Changes to an antibody Fv against a nucleotidyltransferase family protein

The target was a nucleotidyltransferase family protein from Sulfuricurvum sp.: MVATNDILVKLRELKPLLAERYALTRIGLFGSFARNEASESSDIDVVVEMEGKFRSYLEVQDLLEQSLSHKIDLIRLHDHMRPRFKNRILQEALYV

The starting Fv, numbered sequentially along each chain, was: VH: EVQLQQSGAELVKPGASVKLSCTASGFDRRNRHMHWVKQRPEQGLEWIGRIALQDGDTKYDPKFQGKATITADTSSNTAYLQLSSLTSEDTAVYYCARNATFDYWGQGTTLTVSS VL: DIVLTQSQKFMSTSVGDRVSVTCKASQNLRDLLAWYQQKPGQSPKALIYSAKSRHSGVPDRFTGSGSGTDFTLTISNVQSEDLAEYFCQQAFNLILTFGGGTKLEIK

Co-folded model of the target and the binder:
Amino acid sequence: MVATNDILVKLRELKPLLAERYALTRIGLFGSFARNEASESSDIDVVVEMEGKFRSYLEVQDLLEQSLSHKIDLIRLHDHMRPRFKNRILQEALYV
Amino acid sequence: EVQLQQSGAELVKPGASVKLSCTASGFDRRNRHMHWVKQRPEQGLEWIGRIALQDGDTKYDPKFQGKATITADTSSNTAYLQLSSLTSEDTAVYYCARNATFDYWGQGTTLTVSS
Amino acid sequence: DIVLTQSQKFMSTSVGDRVSVTCKASQNLRDLLAWYQQKPGQSPKALIYSAKSRHSGVPDRFTGSGSGTDFTLTISNVQSEDLAEYFCQQAFNLILTFGGGTKLEIK
């Protein structure tokens, strides 16, 4: 099973590429991996801040899955999110 | 444990079409993509394309545009590879593999196109 | 297109040896490269992702290294069951490509 620190290192390494290719500004890990509660069946929950078309988010998800060799649940942080959900992400998130 | 079960060997005539199948055992939300890979003797592995099992979105290597069509039935966790206008160049073993990780592979389906 | 070149198509080694399989990319991949093993008569099996990360269950004698355009899979203390063909694969873009393969023979 992939370790939380290995995920964070990979996200940090990918951030410049994602910024250049997709105009990403922030990327972080949240959810069970960020809480150190993940099992082998757990998805990797990733939060991003980026502007762009819906298709760009799908491509980022695909690239992350290819790079991490694991299923990614990608969430875009934006001002119109439900406040409780947004606050939970911000409290848990480990940004790189 | 996830297993990918592929359809049986096919012997077909040039010019025909064939549809190969790959079924993932059990329900598993980690089954996001199904990929198809071609292997000819002494020619290594060639990625054909993949389908996103949730919404049917496909991507193909340009070399297989017009040759291959990938579809899926999400209710049965089955992906299909249809190959059209078959020639001897299509004789190969075809593998399905799960997700961009390629963490599980099917057993392979041998397709023979006999002139 | 991203081209992956495995310049040695065949390699021969002995049990206990250390062997290295190389892969050169036509462009900078950063570390977005994977390695696969295919034993005779079997389906491919994933070994390495992100150039250096071992998949679960892969023995630690398999080590991935490199970045950019030059990548290496090193097998330390080669075992007889390592008789296989080894492929690199780029994960840099969404259209994937494989290297041509390197067949490892073990005496």

Every gain, loss and neutral effect below, like every structure, was computed rather than measured.

Mutant 1. Light-chain A91G removed the methyl group of a CDR-L3 alanine that rested against target Gln66. Its predicted affinity, set against the starting design, came out far ahead. The glycine backbone hydrogen-bonded to Gln66, heavy-chain Ala100 and Thr101 gained contacts with target Glu65 and Gln66, and Thr101 replaced light-chain His55 in bonding to target Ser69. Losing the methyl probably let both CDR3 loops settle closer to the target helix. The change was kept.

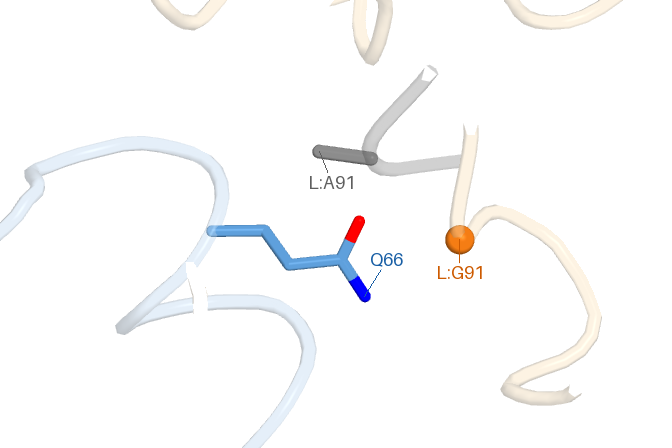
Light-chain A91G is shown beside target Gln66, with the old side chain gray, the new residue orange and the target blue. In every panel, a dashed line is a polar contact in that particular model; the text counts only contacts that most of the models share.

Mutant 2. Heavy-chain R30Q/D57Y replaced a CDR-H1 arginine that grazed target Glu40 and Lys71, and a CDR-H2 aspartate salt-bridged to target Arg55. When the pair was introduced into the best design so far, predicted binding improved. Gln30 lay against Lys71 and hydrogen-bonded to its backbone and to target Asp43, while Tyr57 met target Leu58. Removing a positive charge near lysine may have helped, as may the new hydrophobic contact. Both changes were carried forward.

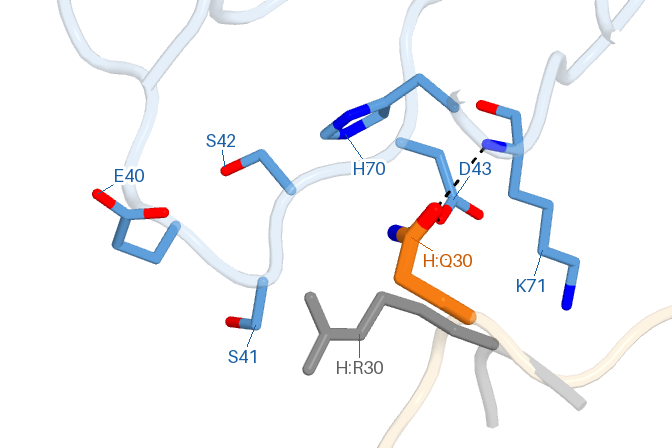
Heavy-chain R30Q is shown with target Glu40, Asp43 and Lys71.

Mutant 3. Heavy-chain T101A was paired with light-chain F92V. Thr101 in CDR-H3 had touched target Gln66 and hydrogen-bonded to Ser69, while Phe92 in CDR-L3 covered target Leu17 and Arg21. Once both changes were in place, the Fv was predicted to bind far more loosely, and they were dropped. Ala101 merely touched Ser69, Val92 retained only a backbone hydrogen bond to Arg21, and heavy-chain Gln30 lost its contacts. This mutant alone could not show which smaller side chain was responsible.

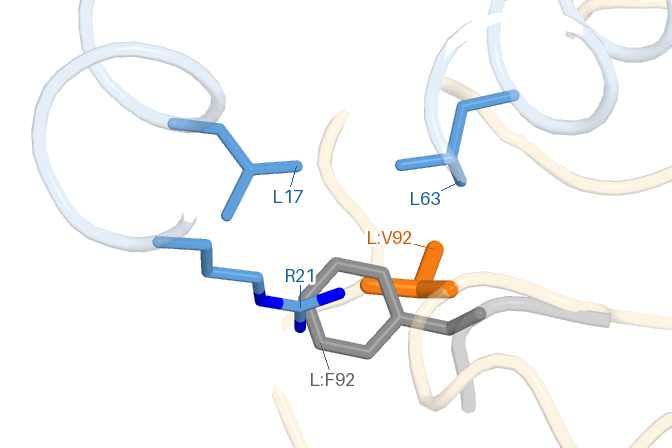
Light-chain F92V is shown with target Leu17, Arg21 and Leu63.

Mutant 4. Heavy-chain R29K altered a CDR-H1 residue whose backbone hydrogen-bonded to target Lys71. The mutant was expected to roughly match the affinity of the best design so far. Lys29 made the same bond, presumably because a backbone contact did not need the arginine side chain. Arg29 stayed.

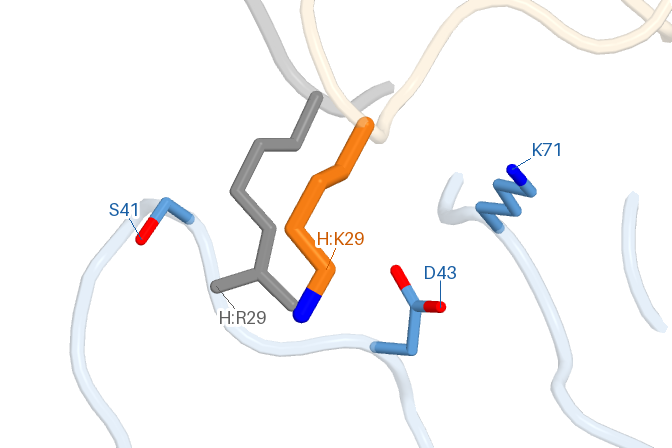
Heavy-chain R29K is shown with target Ser41, Asp43 and Lys71.

Mutant 5. Light-chain F92V, now alone, removed the ring lying on target Leu17 and Arg21. Its computed affinity came out about even with the best design so far, and it was not kept. The backbone bond to Arg21 survived, so the ring appeared dispensable. That implicated heavy-chain T101A, with its lost hydrogen bond and packing, in the decline of mutant 3.

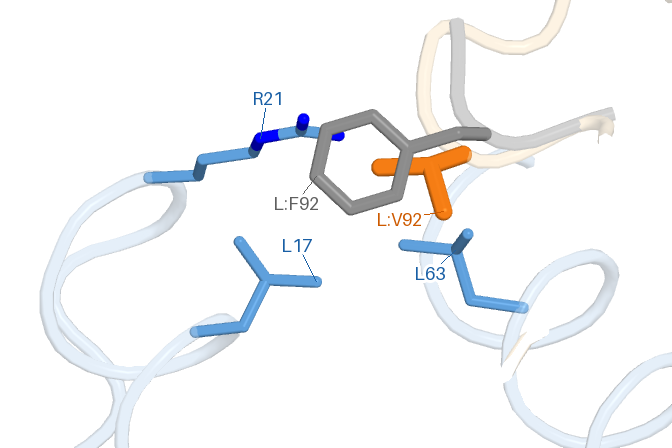
Light-chain F92V is shown near target Leu17, Arg21 and Leu63.

Mutant 6. Heavy-chain Q30T and light-chain F92P replaced the glutamine bonded to target Asp43 and Lys71 and the phenylalanine whose backbone bonded to target Arg21. When they were introduced, predicted binding weakened greatly, and neither was retained. The complex could not be modelled reliably. Proline restricts the backbone and lacks an amide hydrogen, and threonine has less reach than glutamine, so either might have been at fault.

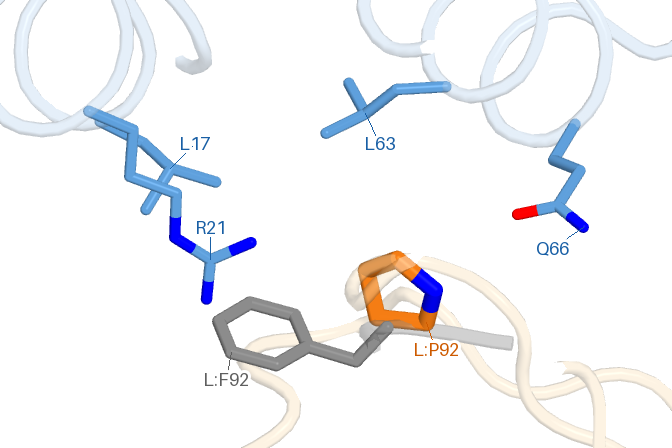
Light-chain F92P is shown with target Leu17, Arg21, Leu63 and Gln66.

Mutant 7. Light-chain D31S/S53N changed a CDR-L1 aspartate near the like-charged target Glu13 and a CDR-L2 serine hydrogen-bonded to target Lys10. With these in place, the Fv was predicted to bind much as before. Ser31 only brushed Glu13, and Asn53 preserved the Lys10 bond, suggesting that the repulsion had cost little. The pair was set aside.

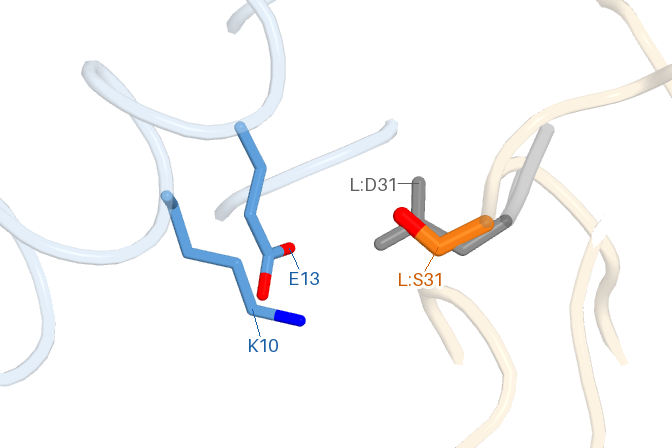
Light-chain D31S is shown with target Lys10 and Glu13.

Mutant 8. Light-chain S50Q lengthened a CDR-L2 serine that hydrogen-bonded to target Lys10 and touched Ser67. The mutant was predicted to lose a great deal of affinity and was discarded. Gln50 kept both partners, but contacts shifted elsewhere: heavy-chain Thr101 left target Gln66, and heavy-chain Gln30 lost its bond to target Lys71. The extra bulk may have nudged the whole Fv out of position.

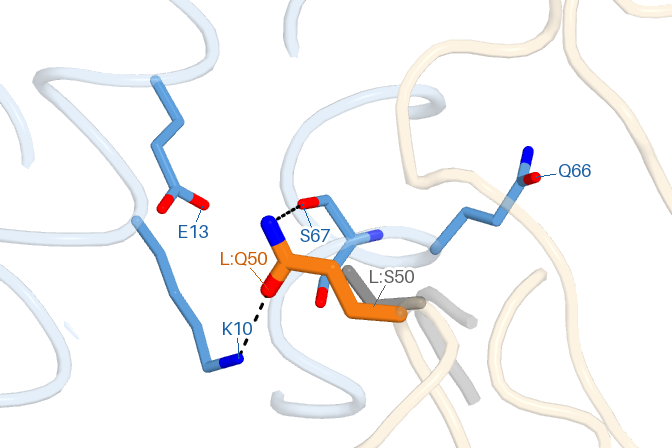
Light-chain S50Q is shown with target Lys10, Glu13, Gln66 and Ser67.

Mutant 9. Heavy-chain N31G/R32K/T101S was combined with light-chain L94W. In CDR-H1, Asn31 had skimmed target Lys71, while Arg32 salt-bridged to target Glu65 and hydrogen-bonded to the Ile72 backbone. Thr101 had engaged target Gln66 and Ser69, and Leu94 in CDR-L3 sat among target Glu59, Asp62 and Leu63. Predicted affinity came out far behind the best design so far, and the set was dropped. No dependable structure emerged, although lysine's more limited hydrogen bonding and tryptophan's bulk were plausible causes.

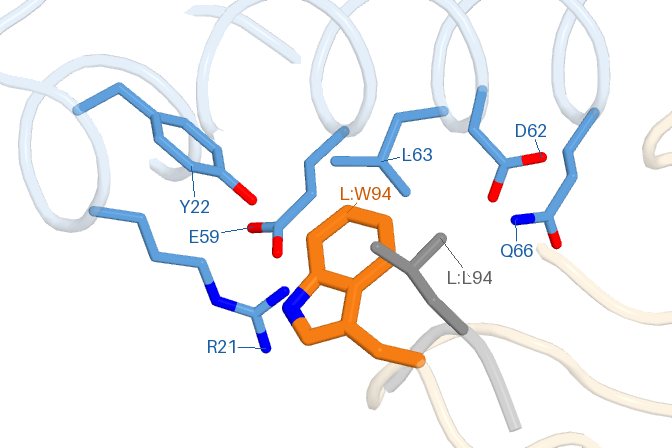
Light-chain L94W is shown with target Glu59, Asp62 and Leu63.

Mutant 10. Heavy-chain R29G/R32L removed the arginines contacting target Lys71 and Glu65, while light-chain G91D/L94Y enlarged the residues facing target Gln66 and Leu63. When all four were introduced, computed binding fell sharply, and none was kept. The bound position was too uncertain to assign contacts. Leucine could not form the Glu65 salt bridge, and aspartate or tyrosine might have crowded the target helix.

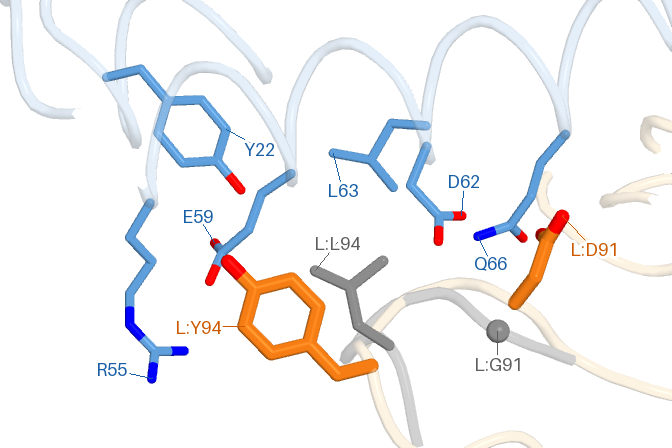
Light-chain G91D/L94Y is overlaid on the earlier design's pose, with target Glu59, Asp62, Leu63 and Gln66.

Mutant 11. Heavy-chain N31L/Q54S changed CDR-H1 and CDR-H2 residues with little or no target contact. Alongside it, light-chain R30S/L94A shortened a CDR-L1 arginine that touched target Leu17 and salt-bridged to Glu20, and the leucine against target Glu59, Asp62 and Leu63. Once these were made, the Fv was expected to bind far more loosely, and they were rejected. Ser30 made no lasting contact, Ala94 reached only Glu59, and heavy-chain Gln30 lost its hydrogen bonds. The light-chain truncations seemed the likelier causes, though neither was tested alone.

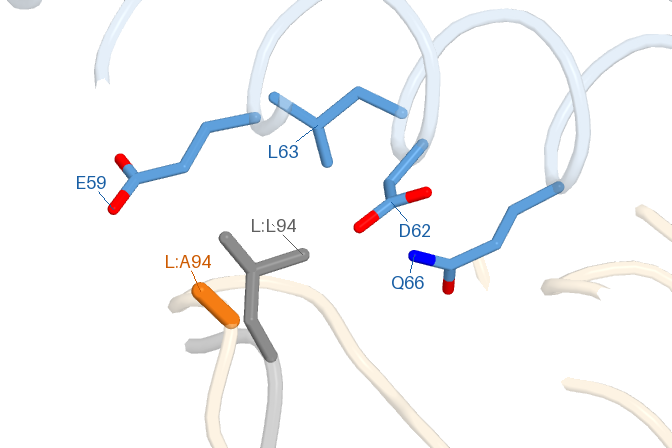
Light-chain L94A is shown with target Glu59, Asp62, Leu63 and Gln66.

Mutant 12. Light-chain S50G/F92M changed the serine beside target Lys10 and Ser67 and the phenylalanine over target Leu17 and Arg21. The mutant was predicted to lose affinity and was left behind. Gly50 bonded to Lys10 through its backbone but no longer touched Ser67, while Met92 kept Leu17 and the backbone bond to Arg21. Because position 92 had tolerated valine, suspicion fell mainly on the glycine.

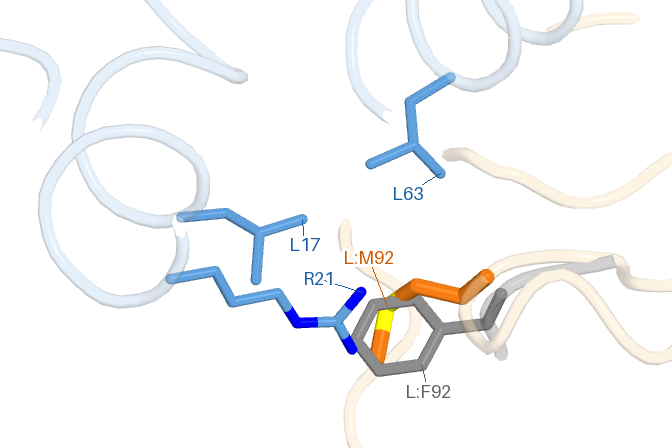
Light-chain F92M is shown with target Leu17, Arg21 and Leu63.

Mutant 13. Heavy-chain R32H/T101E replaced the arginine bonded to target Glu65 and Ile72 and the threonine bonded to target Ser69. Its predicted affinity came out far behind the best design so far, which stood. No trustworthy model of the complex was obtained. Histidine, shorter and mostly neutral, probably could not stand in for arginine, and glutamate may have brought unwelcome charge toward an acidic helix.

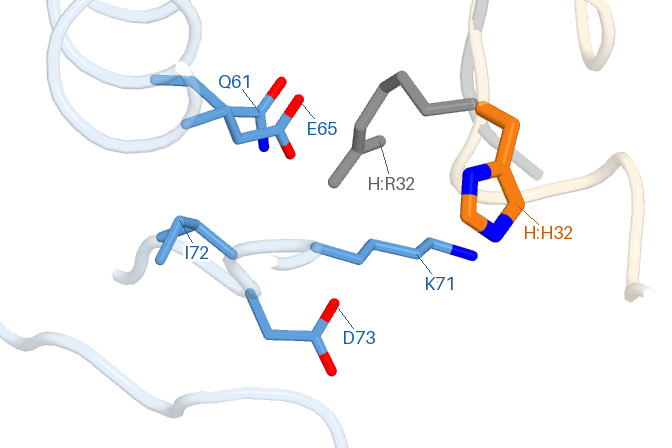
Heavy-chain R32H is overlaid on the earlier design's pose, with target Gln61, Glu65, Lys71 and Ile72.

Mutant 14. Light-chain R30Y/D31S/F92V/L96R spanned CDR-L1 and CDR-L3. Arg30 had contacted target Leu17 and Glu20, Asp31 lay near target Glu13, Phe92 covered target Leu17 and Arg21, and Leu96 had no stable target partner. When the four changes were introduced, predicted binding improved, and all were kept. Arg96 lay against target Gln66 and took over the salt bridge to target Asp62 from heavy-chain Arg50. Tyr30 rested on Leu17, Ser31 grazed Glu13, and Val92 kept the backbone bond. Since D31S and F92V had appeared in neutral mutants, Arg96 or Tyr30 probably supplied the gain, but neither was isolated.

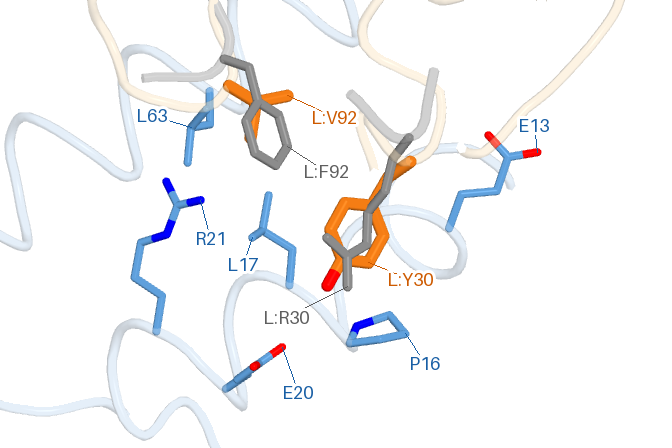
Light-chain R30Y/F92V is shown with target Leu17, Glu20 and Arg21.

Mutant 15. Light-chain Y49M replaced a framework tyrosine spread across target Ser67, Leu68 and Ser69. Once it was in place, the Fv was predicted to bind more loosely, so Tyr49 stayed. Met49 scarcely reached Ser69, and heavy-chain Thr101 lost both its packing against target Gln66 and its Ser69 hydrogen bond. The flat ring probably supported that neighbouring contact as well as making its own.

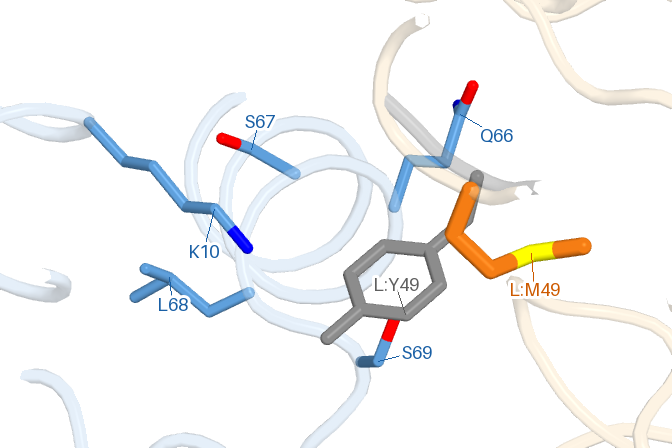
Light-chain Y49M is shown with target Ser67, Leu68 and Ser69.

The best design overall was mutant 14, carrying heavy-chain R30Q/D57Y and light-chain R30Y/D31S/A91G/F92V/L96R. Its interface was modelled with confidence, and it was predicted to bind far better than the start.

Its sequence was: VH: EVQLQQSGAELVKPGASVKLSCTASGFDRQNRHMHWVKQRPEQGLEWIGRIALQDGYTKYDPKFQGKATITADTSSNTAYLQLSSLTSEDTAVYYCARNATFDYWGQGTTLTVSS VL: DIVLTQSQKFMSTSVGDRVSVTCKASQNLYSLLAWYQQKPGQSPKALIYSAKSRHSGVPDRFTGSGSGTDFTLTISNVQSEDLAEYFCQQGVNLIRTFGGGTKLEIK

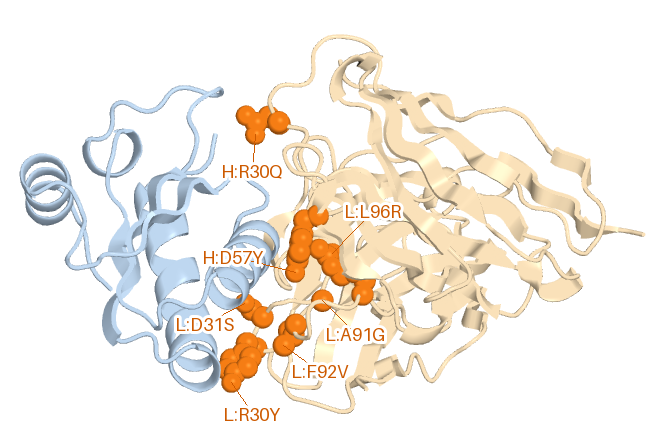
The whole final complex is shown with the target pale blue, the Fv pale orange and the changed side chains as orange spheres.

Against this target, the predictions favored a close fit along its stretch from Leu58 to Ile72. At the centre they preferred glycine at light-chain 91, bonding to target Gln66, and threonine at heavy-chain 101, bonding to target Ser69. Nearby, light-chain 49 suited an aromatic ring and light-chain 50 a small polar side chain. Evidence from combined changes also supported arginines at heavy-chain 32 and light-chain 96 opposite target Glu65 and Asp62, a medium hydrophobic residue at light-chain 94, a neutral amide at heavy-chain 30 beside target Lys71, and tyrosines at heavy-chain 57 and light-chain 30 on target leucines.

Heavy-chain 29 and light-chain 92, which bonded through their backbones, tolerated lysine and valine respectively. The predictions disfavored glutamine at light-chain 50 and methionine at light-chain 49, along with combinations that replaced heavy-chain Arg32 or Thr101, resized light-chain Leu94, or put proline at light-chain 92.